# Mutations in a minibinder against an Activator of Hsp90 ATPase homologue

The target is the Activator of Hsp90 ATPase homologue 1/2-like C-terminal domain-containing protein from Pseudomonadota.

Target sequence: MENSKNSEDGQGSQGSQGSEASSPQERPSVNFIRHYKAPPEKVWRAWTDPQALVRWFGPDPESVVSVADLDVRVGGRYHIRFGAPGGEVHDVSGVYQEVVPSEKLVFSWAWKSTPERVSQVTVMLRPWDGGTKLIFVHEKFFDQAARDSHNQGWTGAFARLDLLFT

Starting binder, the first template: SLSPEEARIILIIALKKLIKYNIDRIKAEYRELGKHKKGSPKALEAEDMIDIVKTKAMIATKVLSDAEA

The predicted pose of the binder on its target:
Amino acid sequence: MENSKNSEDGQGSQGSQGSEASSPQERPSVNFIRHYKAPPEKVWRAWTDPQALVRWFGPDPESVVSVADLDVRVGGRYHIRFGAPGGEVHDVSGVYQEVVPSEKLVFSWAWKSTPERVSQVTVMLRPWDGGTKLIFVHEKFFDQAARDSHNQGWTGAFARLDLLFT
Amino acid sequence: SLSPEEARIILIIALKKLIKYNIDRIKAEYRELGKHKKGSPKALEAEDMIDIVKTKAMIATKVLSDAEA
């Protein structure tokens, strides 16, 4: 989750399945799988409770969330402001598109600096081996550079989220 | 330019092709899974990929359902 002035999903190449029949253009995405011992309800709160979200959200260990306004309902808006102390401030916002408690969260994603570059995050939670399997898909990026920048940011954020459940 | 109905039909066709692509991808990943010992690193990678592609198929199916409604 970096503030990137790069683009949203591009018109360029997307992944290919290697099938010869027909390969519709697949847009690049950021994907993560995580296995947590915490139950789905606790993992859900890390994404939906501002007091839990501020503990992990941000690309770096030094990231501090200064705004976490989360109206977690279909059609509700969210706004998160964060950054390292003394560094650049980042604002991300969007709309919750699907809210299935402890199971599925879908929301749009756009930086304040490039509000026209709207992407989409899907978070799926499933019970798994006494804990939770989390499936993360972030897609509809302006271009590959935007996808790569977000992948780097989410890698850092998931490292922090992992620590929350150790 | 296309009428709204023509644009809707083209969208539906494109979504059905995307969904088929993802389903075929899932089948290929199940074949890959079957090549490896249960619990091995390669089997776990295939299982993770199956989950990701199933999620993408579900997202596309939701869009198709909305377009056909």
């Amino acid at each position: 989750m970096e503030n990137s002035k790069n683009s949203e999903d591009g018109q360029g190449s997307q992944g290919s399945q290697g099938s010869e029949a027909s390969s519709p253009q697949e847009r690049p995405s950021v994907n993560f799988i995580r296995h947590y011992k915490a139950p789905p309800e606790k993992v859900w709160r890390a994404w939906t409770d501002p007091q839990a979200l501020v503990r992990w959200f941000g690309p770096d260990p030094e990231s501090v969330v200064s705004v976490a306004d989360l109206d977690v309902r279909v059609g509700g808006r969210y706004h998160i402001r964060f950054g390292a102390p003394g560094g650049e401030v980042h604002d991300v916002s969007g709309v919750y598109q699907e809210v299935v408690p402890s199971e599925k969260l879908v929301f749009s994603w756009a930086w304040k600096s490039t509000p026209e570059r709207v992407s989409q995050v899907t978070v799926m939670l499933r019970p798994w081996d006494g804990g939770t399997k989390l499936i993360f898909v972030h897609e509809k990026f302006f271009d590959q550079a935007a996808r790569d920048s977000h992948n780097q940011g989410w890698t850092g954020a998931f490292a922090r989220l992992d620590l929350l459940f150790t | 330019s296309l009428s709204p109905e023509e644009a809707r039909i083209i969208l539906i066709i494109a979504l059905k092709k995307l969904i088929k692509y993802n389903i075929d991808r899932i089948k290929a990943e199940y074949r890959e899974l079957g090549k490896h010992k249960k619990g091995s690193p390669k089997a776990l990678e295939a299982e993770d990929m199956i989950d990701i592609v199933k999620t993408k198929a579900m997202i596309a199916t939701k869009v198709l359902s909305d377009a056909e409604a």

All structures and changes in binding described here are computed by a model, and none is measured.

## K56A

What happens when K56, on the binder's second helix, becomes alanine?

Prediction: K56A is a far poorer predicted binder than the template. The lysine forms a salt bridge with target E26 and a hydrogen bond with target S29, both in a loop. Alanine can make neither, and the model finds no reliable placement for the mutant, which suggests that the lysine helps anchor the binder to this loop. The template keeps K56.

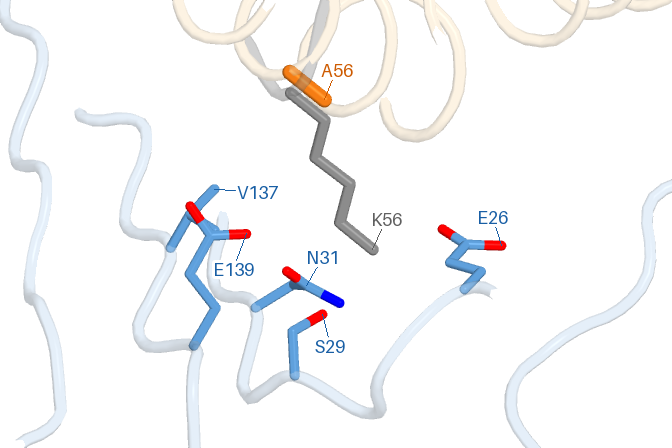
K56A laid onto the template's pose, with the old side chain in gray, the new one in orange and target residues, including E26 and S29, in blue. In every panel, a dashed line is a polar contact in that particular model; the text counts only contacts that most of the models share.

## I52V

How does valine compare with isoleucine at binder position 52, one turn away?

Prediction: I52V scores below the template. The isoleucine rests against N31 and I33 on a target strand, whereas the mutant's binding arrangement is uncertain. Valine has the same branching next to the backbone but one carbon fewer, so it may fall short of that strand. The mutation is dropped.

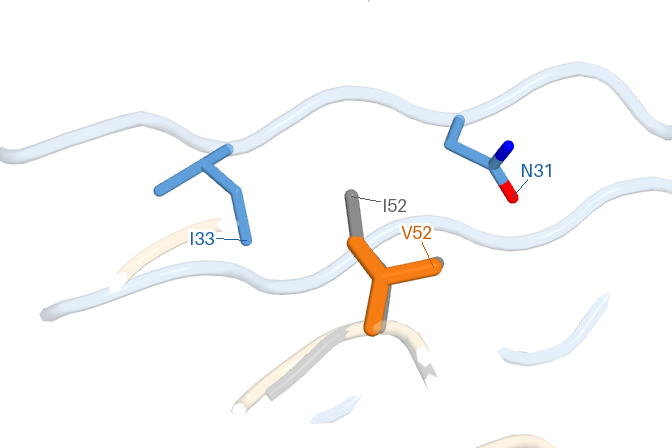
I52V beside target N31 and I33.

## Y21F

What is the effect of removing the hydroxyl from Y21, on the binder's first helix?

Prediction: Y21F is predicted to be tolerated, scoring about level with the template. Tyrosine lies against target S23, P24 and E26 and hydrogen-bonds to E26. Phenylalanine gives up that bond but keeps its ring on the loop, touching Q25 and E26. The hydroxyl therefore looks dispensable, though with nothing gained the template retains Y21.

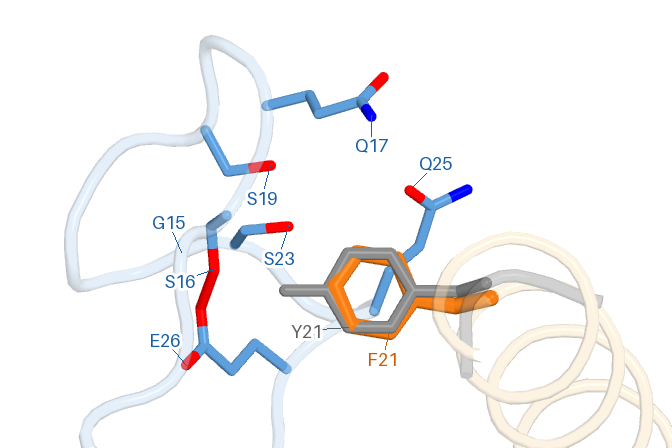
Y21F with nearby target residues, including S23, Q25 and E26.

## I52L

How does leucine compare with isoleucine at binder position 52?

Prediction: I52L is predicted to bind much more tightly. Where isoleucine touches target N31 and I33, leucine touches only N31, and the binder shifts on the target. Binder D48 gains a hydrogen bond to target H35 and binder L18 meets target E26, while binder T55 loses contact with target V137.

The two side chains are the same size, so shape is the likely cause. Leucine branches farther from the backbone and generally suits a helix better, which may let its neighbors settle more favorably. I52L becomes the template.

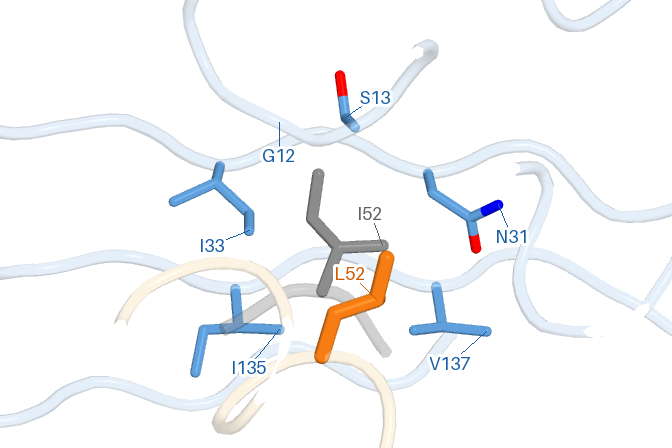
I52L among target residues including N31, I33, I135 and V137.

## R25L

What follows when leucine replaces R25 on the binder's first helix?

Prediction: R25L scores far below the new template. The arginine only grazes target Q17 and G18, yet the mutant cannot be placed on the target with confidence. Such light contacts do not explain so large a loss. R25 stays.

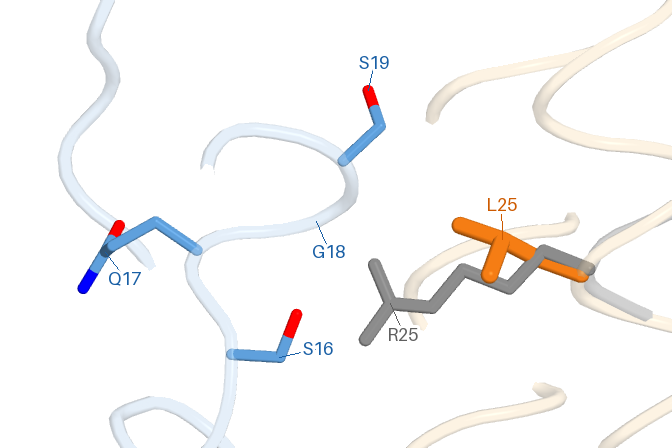
R25L overlaid on the template's pose, near target S16, Q17, G18 and S19.

## D48E

Does it matter which acidic residue occupies position 48 on the binder's second helix?

Prediction: D48E is predicted to be severely damaging. Aspartate sits against target I33, hydrogen-bonds to H35 and forms a salt bridge with K133. Glutamate carries the same charge, but the model settles on no clear complex. Its extra carbon probably pushes the carboxylate beyond the spot where it can meet both polar partners. The template keeps D48.

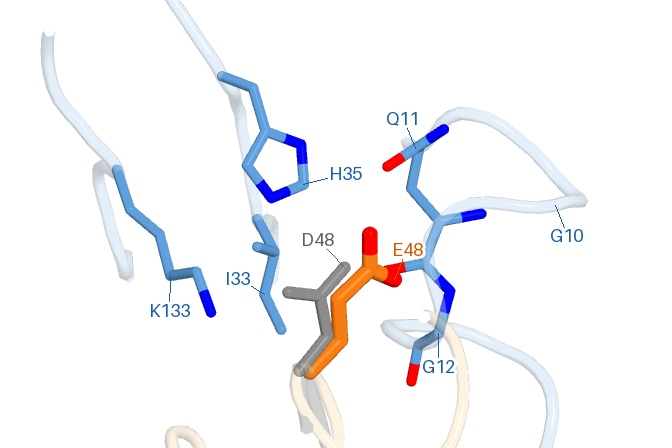
D48E laid onto the template's pose, with target I33, H35 and K133.

## D66E

What does the same exchange do at D66, near the end of the binder's second helix?

Prediction: D66E scores about the same as the template. Neither side chain holds a lasting contact with the target, so the added length presumably has nothing to disturb or improve. The mutation is not carried forward.

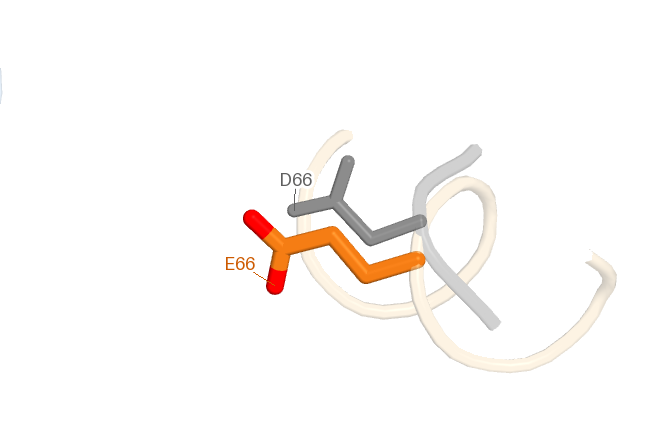
D66E, with no target residue close enough to be drawn.

## K56R

How does arginine fare in place of binder K56?

Prediction: K56R is predicted to bind far more weakly. The template's lysine reaches target E26 and S29, while the arginine mutant has no well-defined position on the target. Positive charge alone is apparently insufficient. Arginine is longer and ends in a broad, flat group, which may not fit where lysine's compact amine does. K56 remains.

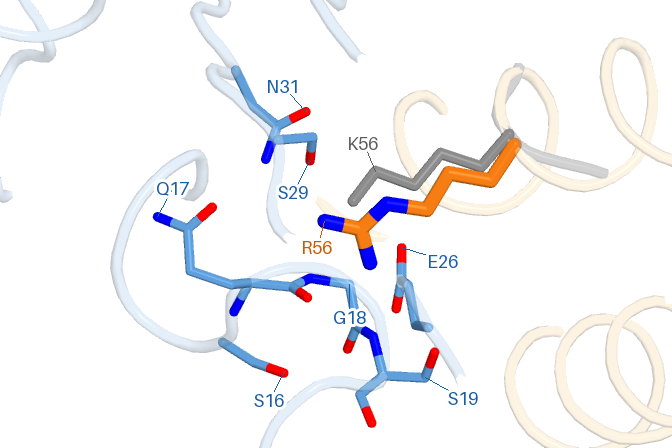
K56R superimposed on the template's pose, near target E26, S29 and N31.

## K56F

What about an aromatic ring at binder position 56?

Prediction: K56F is a much poorer predicted binder. Phenylalanine offers bulk but cannot reproduce the salt bridge to target E26 or the hydrogen bond to S29, and no convincing complex emerges. Taken with alanine and arginine, this suggests that the site needs both the charge and the shape of lysine. The template is unchanged.

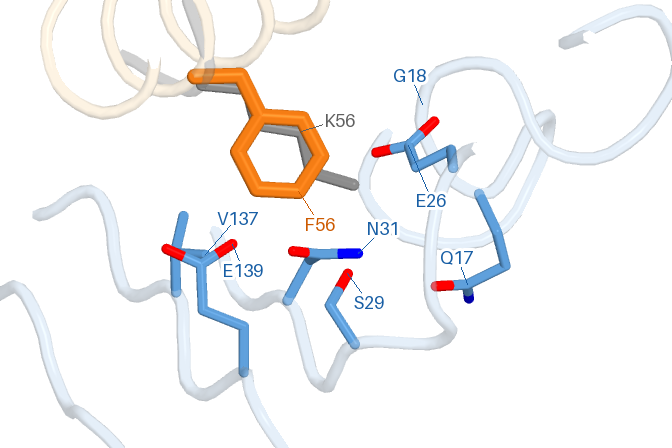
K56F laid onto the template's pose, with target residues including E26, S29, V137 and E139.

## D48R

What happens when the charge at binder position 48 is reversed?

Prediction: D48R scores far below the template. Aspartate's contacts with target I33, H35 and K133 give way to a binding arrangement the model cannot resolve. Arginine would bring a positive charge close to K133, and it is also much longer. Since glutamate fares badly too, size may matter as well as repulsion. D48 stays.

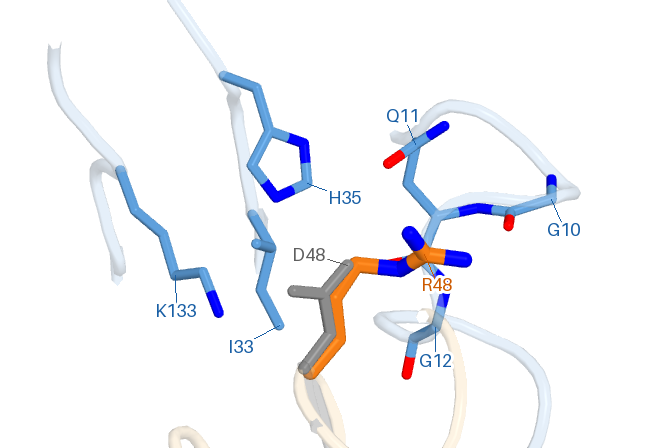
D48R overlaid on the template's pose, beside target I33, H35 and K133.

## I59V

What is the effect of trimming I59, on the binder's second helix, to valine?

Prediction: I59V is predicted to bind more weakly. Isoleucine spans T122, V137 and E139 on the target's strands, and valine reaches only E139. The binder shifts, bringing its T55 against target M124 and V137 and its K56 against V137. These new contacts apparently fail to make up for the lost packing, and the template keeps I59.

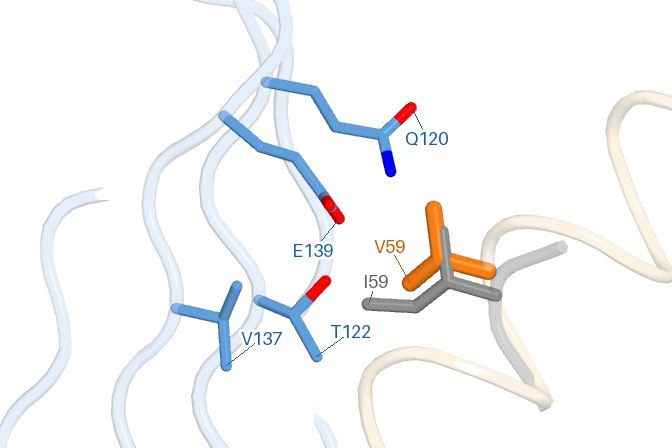
I59V with target Q120, T122, V137 and E139.

## N22Y

How does the binder respond to tyrosine in place of N22 on its first helix?

Prediction: N22Y is a far better predicted binder. Asparagine has no consistent contact with the target, whereas tyrosine both lies against target E26 and hydrogen-bonds to it. Binder K56 also gains a hydrogen bond to target N31. The larger side chain seems to span a gap, giving the first helix another hold on the loop. N22Y joins I52L in the template.

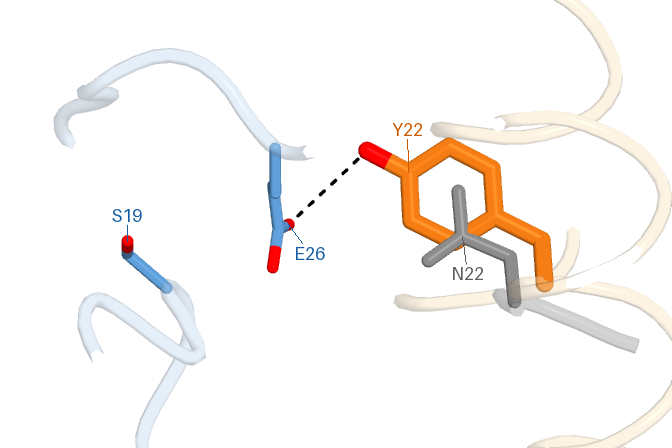
N22Y beside target S19 and E26.

## V63D

What does a negative charge do at V63, on the binder's second helix?

Prediction: V63D is predicted to be advantageous. Valine only brushes target K140, but aspartate forms salt bridges with both R27 and K140, so the gain plausibly comes from matching two basic loop residues with an acid.

Nearby contacts rearrange as well. Binder L18 gains packing with target R27, and binder Y21 with target E26. The hydrogen bonds from binder Y22 to target E26 and from binder K56 to target S29 and N31 disappear, suggesting that none is essential. The template now carries N22Y/I52L/V63D.

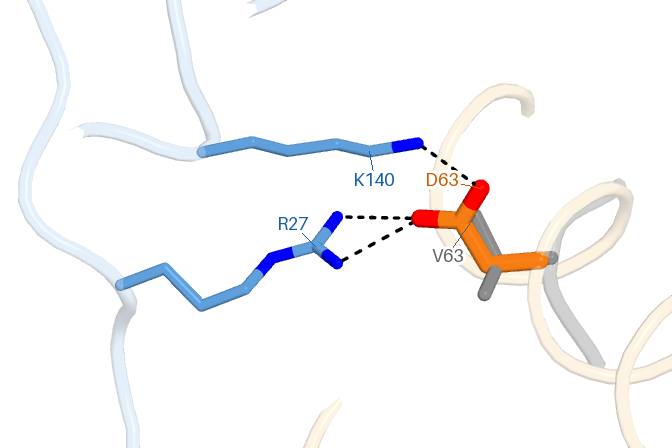
V63D with target R27 and K140.

## L52G

What happens when binder position 52 has no side chain at all?

Prediction: L52G is predicted to be highly damaging. In the current template, leucine touches both target N31 and I33. With glycine, the model loses confidence in where the binder sits. Glycine removes that packing and also makes a helix more flexible, and either effect could contribute. L52 is retained.

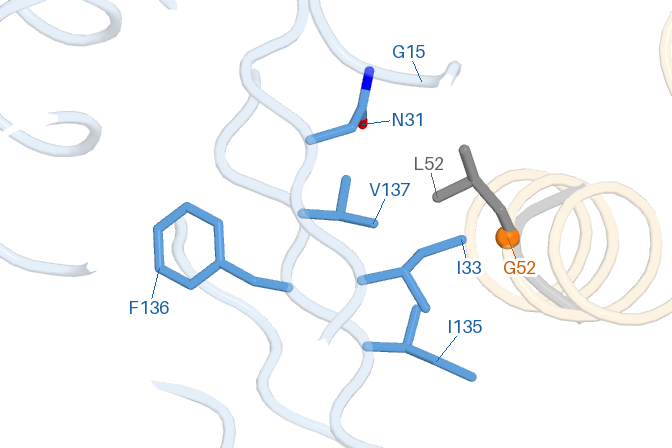
L52G laid onto the template's pose, near target N31, I33, I135 and V137.

## L52F

And how does phenylalanine fare at binder position 52?

Prediction: L52F scores on a par with the template. The ring keeps leucine's contacts with target N31 and I33 and adds V137. Binder L18 picks up target Q25, and binder Y22 and K56 regain hydrogen bonds to target E26 and S29, respectively, while binder D51 loses its packing against target I135.

The site seems to have room for a larger hydrophobic residue, but the added contacts bring no clear predicted benefit. The template stays with leucine.

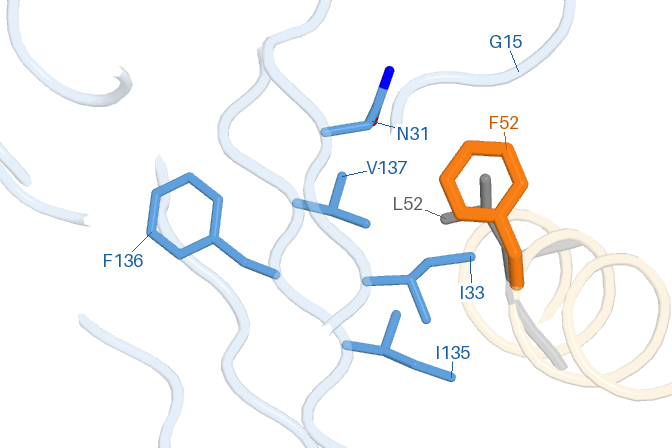
L52F among target residues including N31, I33, I135 and V137.

## E45Y

What does tyrosine do in place of E45, on the binder's second helix?

Prediction: E45Y leaves predicted binding about unchanged. Glutamate makes no persistent contact, and tyrosine merely skims Q14 in a target loop. The position probably lies too far toward the edge of the interface for a ring to find much to rest on. E45 is kept.

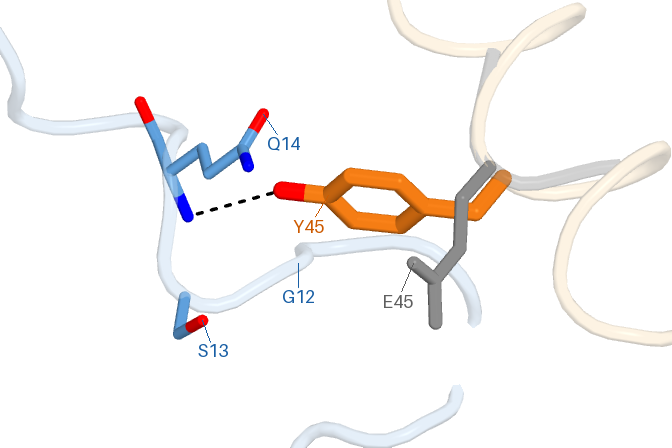
E45Y near target G12, S13 and Q14.

## D48N

What happens when binder D48 becomes its neutral counterpart, asparagine?

Prediction: D48N is predicted to be tolerated, with no clear gain or loss. Asparagine still rests on target I33 and hydrogen-bonds to H35, and a hydrogen bond replaces the salt bridge to K133. Binder K56 also recovers its bond to target S29.

Set beside glutamate and arginine, both tried on an earlier template, this suggests that short length and hydrogen bonding matter more here than negative charge. The template keeps D48.

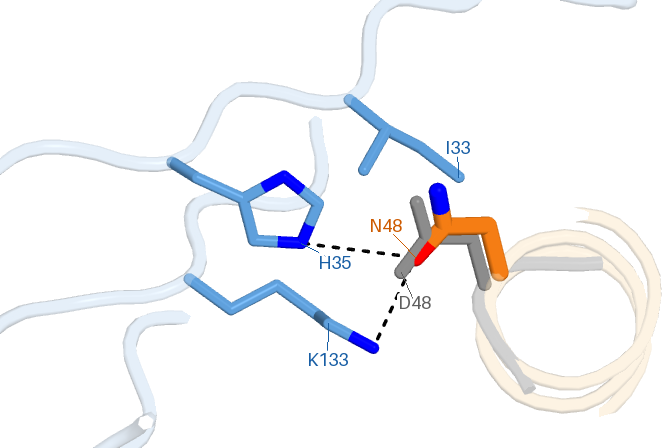
D48N with target I33, H35 and K133.

## D51G

What is the effect of glycine at D51, on the binder's second helix?

Prediction: D51G is about as good a predicted binder as the template. Aspartate forms salt bridges with target R126 and K133 and lies against I135, while glycine retains only a faint touch on I135. The contacts do not explain why this costs so little. One possibility is that the salt bridges barely repay the cost of drawing charged groups out of water. The mutation is not adopted.

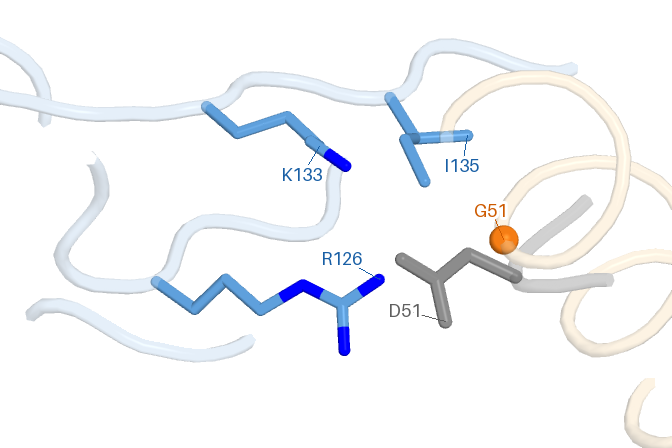
D51G beside target R126, K133 and I135.

## A60G

What is the effect of glycine at A60, farther along the same binder helix?

Prediction: A60G is predicted to bind much more weakly. Alanine and glycine both make only glancing contact with target R27, so the direct contacts offer little explanation. Elsewhere, binder L18 leaves target E26 and R27, binder L18 and Y21 both meet target Q25, and binder K56 hydrogen-bonds to target S29.

Losing the methyl group may loosen this stretch of helix or its packing within the binder, changing how the first helix meets the loop. Any such effect would depend on position, since glycine is tolerated at 51. A60 stays.

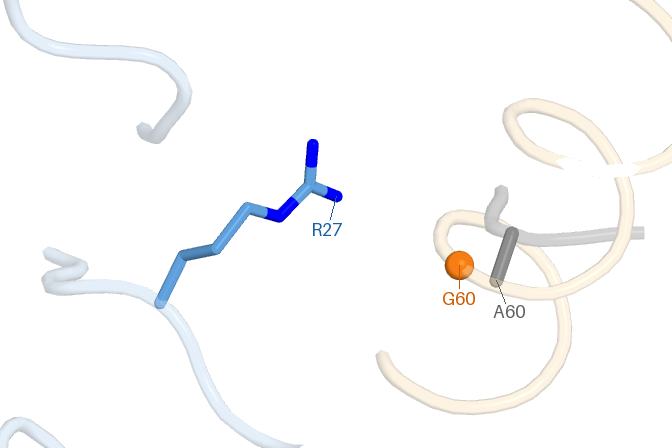
A60G next to target R27.

## N22Y/I52L/V63D

The best design overall carries N22Y/I52L/V63D. It is a far better predicted binder than the starting sequence, and its interface is modelled with confidence. I52L and N22Y each bring a large predicted gain, and V63D adds a more moderate one.

Final sequence: SLSPEEARIILIIALKKLIKYYIDRIKAEYRELGKHKKGSPKALEAEDMIDLVKTKAMIATKDLSDAEA

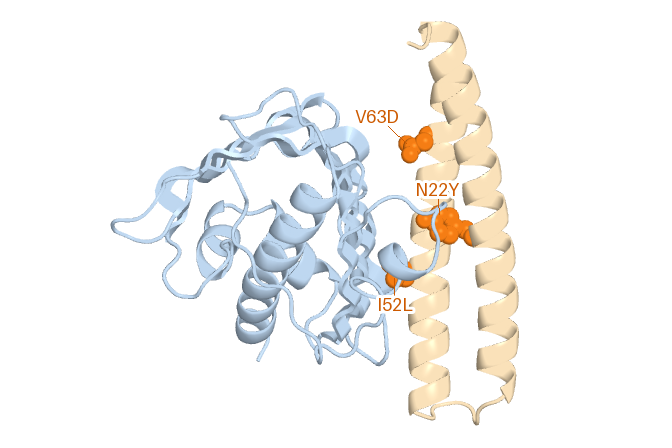
The whole final complex, with the target in pale blue, the binder in pale orange and the side chains of N22Y/I52L/V63D as orange spheres.

## What this target wants from a binder

The predictions favor a binder that lays one helix across the target's strands and uses both helices to hold the loop around target E26 and R27. At that loop, they favor lysine at binder position 56, paired with E26, and an acid at 63 that reaches target R27 and K140. On the binder's first helix, L18 and aromatic rings at 21 and 22 supply packing. Tyrosine and phenylalanine serve about equally at 21, and tyrosine is much preferred to asparagine at 22.

Against the strands, side-chain size and shape appear to count most. Binder position 52 does best with leucine or phenylalanine over target N31 and I33, and position 59 prefers isoleucine to valine over target T122 and V137. Binder position 48 calls for a short polar residue, aspartate or asparagine, that can meet target H35 and K133.

The predictions argue against alanine, arginine or phenylalanine at binder position 56, longer charged residues at 48, and glycine, valine or isoleucine at 52. They also favor keeping binder R25 and A60, although both hardly touch the target. Binder positions 45, 51 and 66 each accept the one substitution tried, even though D51 makes salt bridges, so a residue's contacts alone are an incomplete guide to its predicted importance.